Designing a minibinder against a Bacillota response regulator

The binder covers a surface of helices and a short strand on a response regulator receiver and ANTAR domain protein from Bacillota. Much of this surface is hydrophobic, with polar and charged side chains along its edges.

Target sequence: MENILLVVNSDKAKENIVQMLKSNASYKISVSRNCCEASRALVDNIFDLVIINTPLPDEFGSELALNITESTSCGVLLIVKNDLVDEISQIVENAGVFVIGKPISKAMFFQTLKLVSAFHNRISNLKNENDVLKNKIQEIKLVDRAKCVLIEYLNMSENEAHKYIEKQAMNNRLTKVDVANDILKTYDSKVN

Starting binder, 82 residues: GPKAEAKAEEESLFERLGPGAKKDLGEVKKEYHAAMAEFAKKPSDEVIQKIRKAKHKLLRVVLAHPDEAELLSDIILALLRQ

Binder helix 3 lies across target F98, F119 and I123, while helix 4 meets target M108, Q111 and L115. Binder helix 2, the following loop and the start of helix 3 face the target stretch from L126 to K134.

All structures and binding outcomes here are computed from modelled interfaces, not measured. Each variant makes changes to the parent, the best binder so far, and is compared with it.

1. What does V62→F + A69→G do? It gives a better predicted binder, which becomes the parent. On helix 3, V62 touches only target L115, whereas the phenylalanine also reaches M108, Q111 and T112. On helix 4, glycine gives up most of alanine's contact with target M108, which binder P66 now meets. The ring may fill space and the glycine may let the helices settle differently, but this variant cannot assign the gain to either.

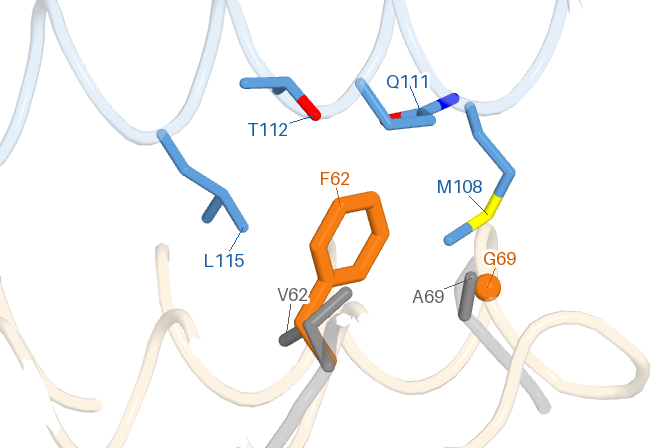
V62→F + A69→G, with old side chains in gray, new in orange, and target M108, Q111, T112 and L115 in blue. In every panel, a dashed line is a polar contact in that particular model; the text follows the consensus of the predictions, so the two can differ.

2. How does D45→N + I51→Y fare? This variant is a far poorer predicted binder. At the start of helix 3, asparagine keeps the hydrogen bond to target N130 but loses aspartate's salt bridge to K134. Tyrosine retains isoleucine's contacts with target I123 and L126 and adds a hydrogen bond to R122. The lost charge pair, the bulkier ring or both could be responsible.

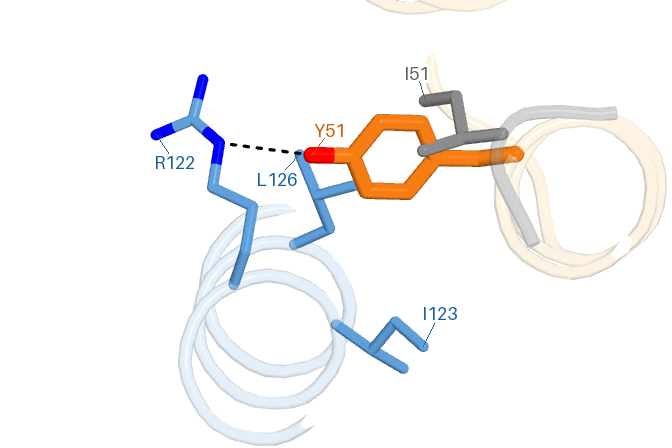
I51→Y beside target R122, I123 and L126.

3. What follows from F39→L? The result is a poorer predicted binder. From helix 2, phenylalanine rests against target L126 and E129, while leucine reaches only L126. Both are hydrophobic, so the broader ring probably covers this part of the target helix more fully.

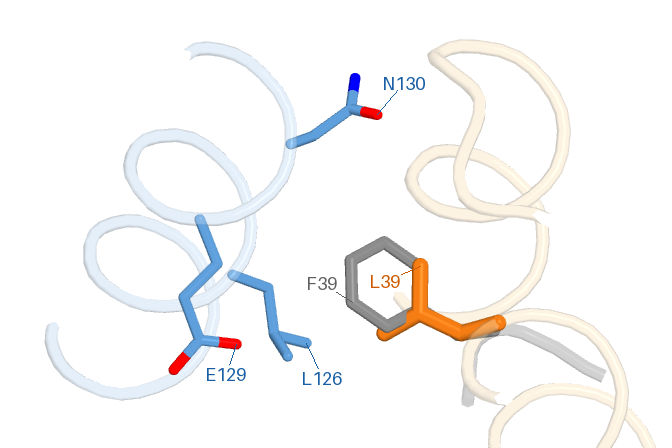
F39→L with target L126, E129 and N130.

4. What about P43→Y? It makes a much poorer predicted binder. Proline, in the loop between helices 2 and 3, leans on target L133; tyrosine finds no lasting partner. The binder shifts, separating its F39 from target E129 and its D45 from target N130 and K134. Proline restricts the backbone, and may be holding these neighbours in place.

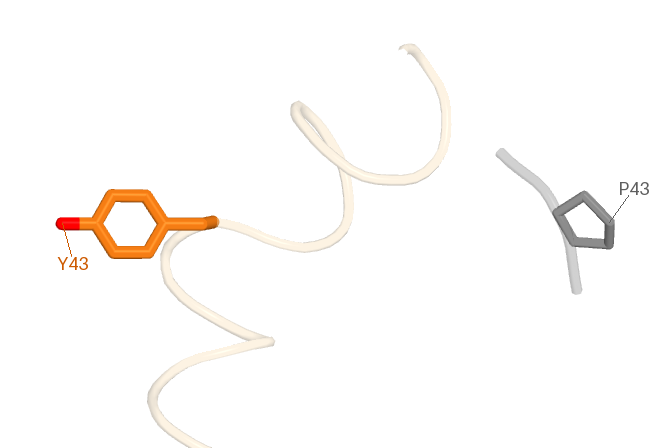
P43→Y, with the old binder laid onto the new pose and no target residue near enough to draw.

5. Does D74→E alter the prediction? The variant is about as good a predicted binder as the parent. Aspartate on helix 4 only grazes target K114, and the longer glutamate forms a salt bridge with it. The cost of drawing charged groups away from water may offset the attraction.

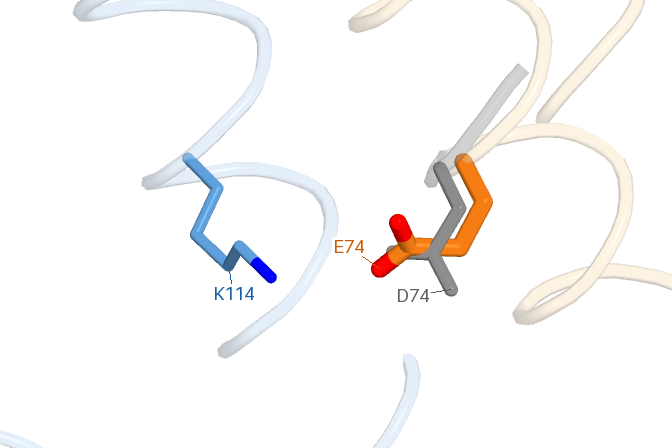
D74→E next to target K114.

6. Where does D45→F + F62→M lead? It leads to a far poorer predicted binder. In the parent, D45 bonds to target N130 and K134, and F62 covers the patch around target M108 and L115. The variant cannot be placed reliably on the target, so its contacts are unknown. Phenylalanine cannot make aspartate's polar bonds, a plausible cause, though neither change is isolated.

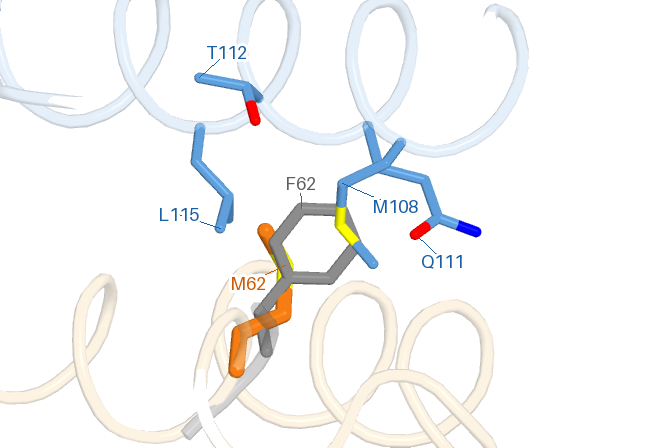
F62→M with target M108, Q111, T112 and L115.

7. How does R52→Q compare? It is neither a better nor a poorer predicted binder. Arginine on helix 3 lies along target N94, A95, G96 and I123, but also near the like-charged K127. Glutamine keeps only the G96 contact. Reduced repulsion may balance the lost coverage.

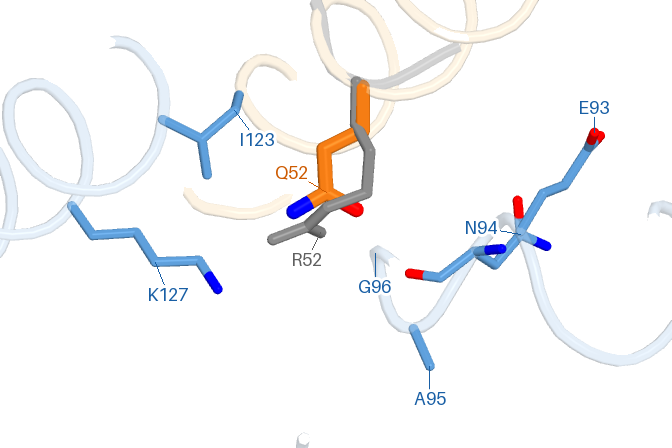
R52→Q among target N94, A95, G96, I123 and K127.

8. What happens with K55→Q? This is a better predicted binder, and the change is carried forward. On helix 3, both side chains touch target F119 and I123 and hydrogen-bond to the F119 backbone. Elsewhere, binder I48 gains contact with target I123, and binder L77 with target K114. Removing a positive charge may be what helps, since the lysine sits close to target R122 in the starting model.

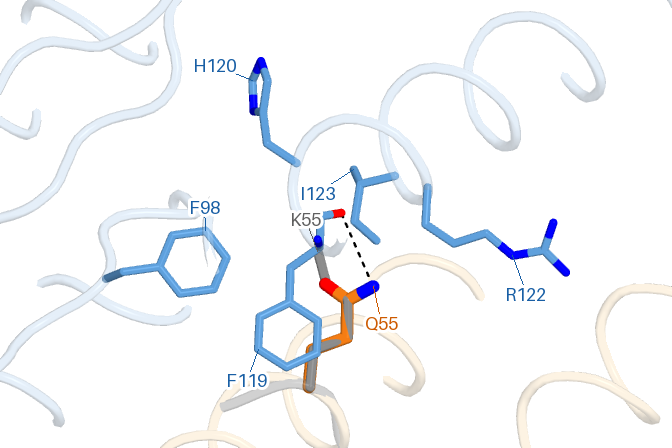
K55→Q near target F119, R122 and I123.

9. What comes of L59→F + H65→Y? As a predicted binder, it is level with the parent. Leucine on helix 3 meets target F98, and phenylalanine extends to I100, T112, V116 and F119. However, binder Q55 and H56 lose their hydrogen bonds to the target backbone at F119 and E93, perhaps cancelling the benefit. Binder loop position 65 makes no consistent contact with either side chain.

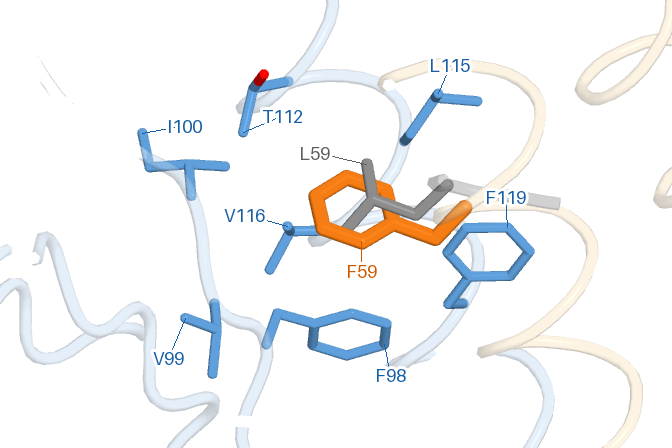
L59→F against target F98, I100, T112, V116 and F119.

10. What is the effect of Q55→M + L63→I? It yields a comparable predicted binder. Methionine loses the hydrogen bond to the target F119 backbone but lies against F119, R122 and I123, suggesting that this bond is dispensable. Further along helix 3, isoleucine trades leucine's contact with target I100 for glancing ones with I100, I104, M108 and T112.

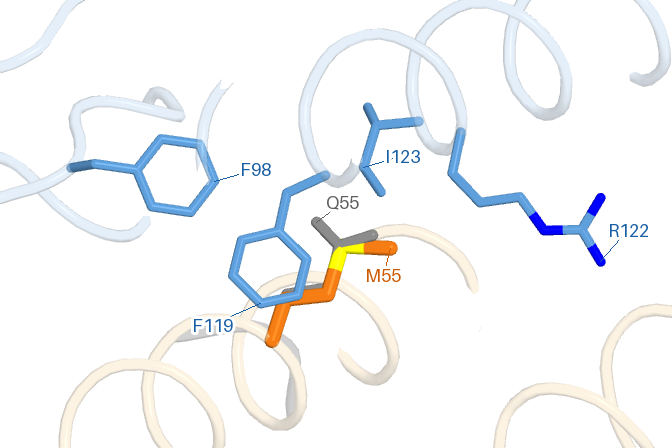
Q55→M beside target F98, F119, R122 and I123.

11. How does M36→W + E70→D turn out? Predicted binding stays about the same. On helix 2, tryptophan keeps methionine's contact with target L126 and adds R122. On helix 4, aspartate hydrogen-bonds to target Q111, which glutamate only brushes. Losses elsewhere may offset these additions: binder H56 gives up its bond to target E93, and binder L77 leaves target K114.

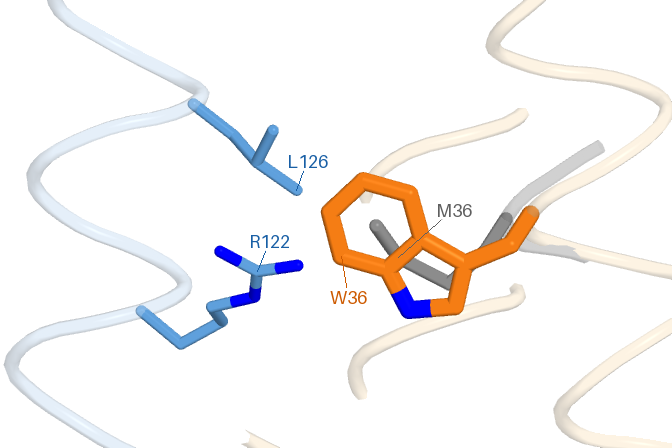
M36→W with target R122 and L126.

12. What does R52→I + F62→V bring? The variant is a similar predicted binder to the parent. Isoleucine keeps arginine's contact with target I123, drops A95 and G96, and removes the charge near K127. Restoring valine shrinks the contact at binder position 62 to target L115 alone. Either the ring's wider reach matters little here, or the other change compensates.

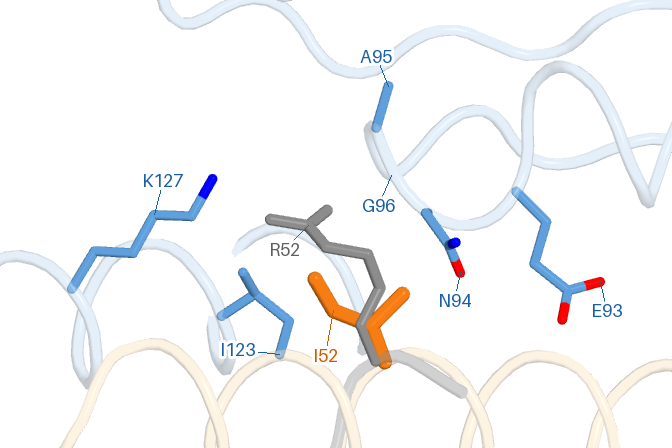
R52→I near target A95, G96, I123 and K127.

13. And L59→F by itself? It is roughly the parent's equal as a predicted binder. The ring again spreads from target F98 to I100, T112, V116 and F119. Binder Q55 loses its hydrogen bond, and binder H56 switches its bond from the backbone of target E93 to that of V97. With or without H65→Y, the wider hydrophobic contact brings no clear gain.

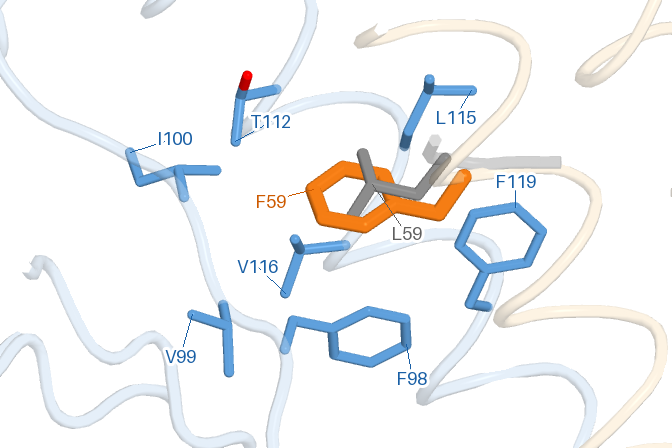
L59→F among target F98, I100, T112, V116 and F119.

14. How does S73→A perform? It leaves an equivalent predicted binder. Serine on helix 4 hydrogen-bonds to target Q111; alanine cannot, but stays against Q111 and also meets L115. A small nonpolar contact appears to serve as well as the hydroxyl.

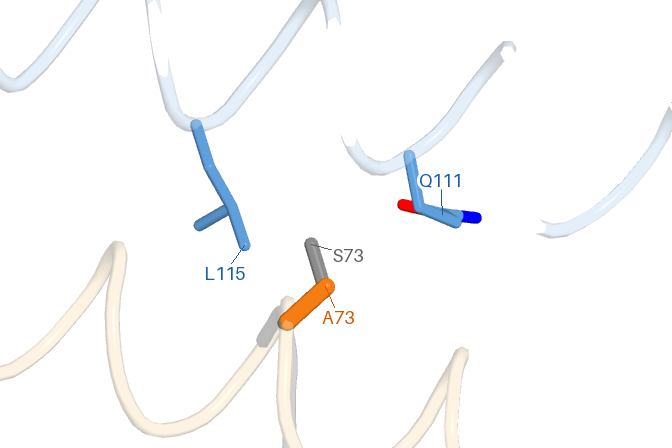
S73→A beside target Q111 and L115.

15. What results from Q55→H + S73→A? The pair gives about as good a predicted binder as the parent. Histidine lacks glutamine's bond to the target backbone but touches F119, R122 and I123, while alanine behaves as it does alone. Histidine is mostly uncharged at neutral pH, which fits the idea that charge matters more than hydrogen bonding at binder position 55.

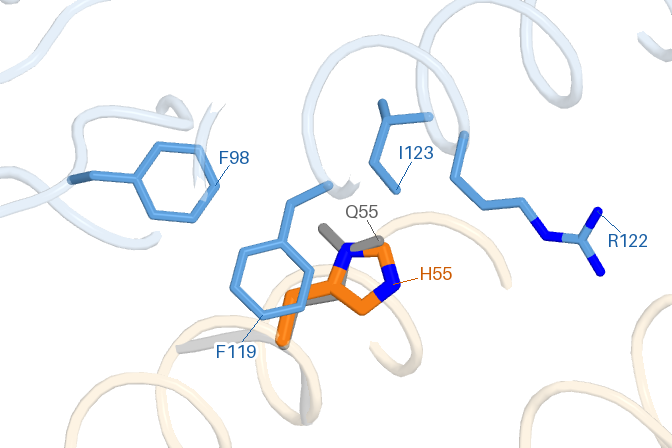
Q55→H with target F98, F119, R122 and I123.

16. What does R52→I do alone? The predicted binder is no better and no poorer. Isoleucine again holds target I123 while leaving A95 and G96, and the charge near K127 is gone. Since this change is neutral alone, it is unlikely to be masking a large cost of F62→V in variant 12.

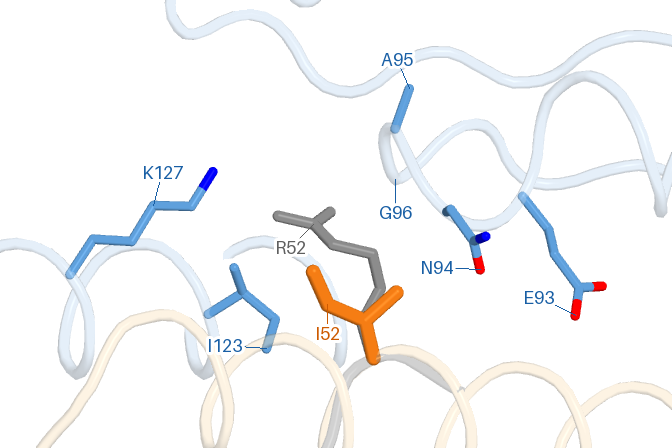
R52→I alongside target A95, G96, I123 and K127.

17. How does R52→H + L80→N fare? It is on a par with the parent as a predicted binder. Histidine keeps arginine's contacts with target G96 and I123. Near the end of helix 4, asparagine loses leucine's contact with target F119 but hydrogen-bonds to the A118 backbone, and its own backbone bonds to target R122. Polar contacts may be standing in for a hydrophobic one.

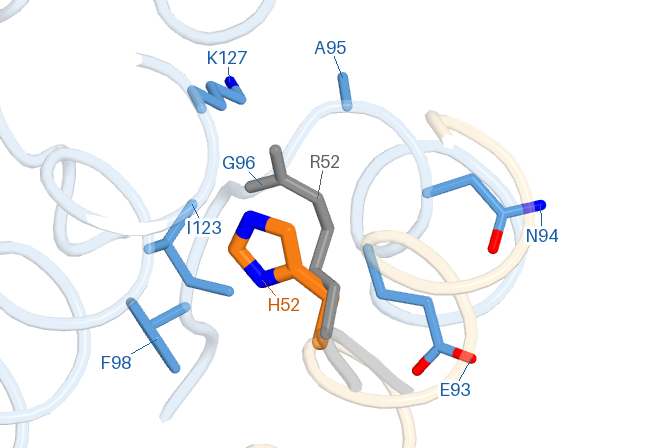
R52→H near target A95, G96, I123 and K127.

The best design overall is variant 8, carrying K55→Q + V62→F + A69→G. It is a far better predicted binder than the starting design, and its interface is modelled with confidence.

Final sequence: GPKAEAKAEEESLFERLGPGAKKDLGEVKKEYHAAMAEFAKKPSDEVIQKIRKAQHKLLRVFLAHPDEGELLSDIILALLRQ

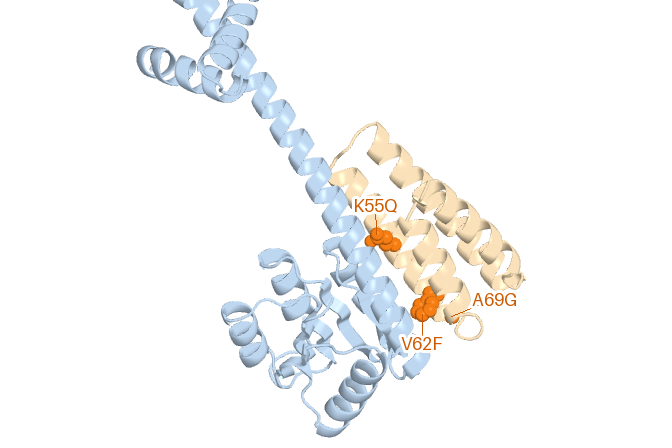
The final complex, with the target pale blue, the binder pale orange and the side chains that differ from the start as orange spheres.

The predictions favor a binder that covers the target's hydrophobic stripe of L115, F119, I123 and L126 with nonpolar side chains, here including binder I48, I51, L58, I76 and L77. The most sensitive region appears to face target L126 to K134. There the predictions favor an aromatic ring at binder position 39, proline at 43 and probably an acid at 45 to pair with target K134, although position 45 is never changed alone.

At binder position 55, near target R122, they favor an uncharged side chain: glutamine improves on lysine, and methionine and histidine keep pace in paired changes. Binder F62 and G69 are favored together, though valine at 62 later serves about as well. Binder positions 52, 59, 73 and 74 tolerate the alternatives tried, and extra contacts alone do not ensure a better predicted binder. On the binder, the predictions argue against leucine at 39, tyrosine at 43, lysine at 55 and, less certainly, losing the charge at 45 or placing tyrosine at 51.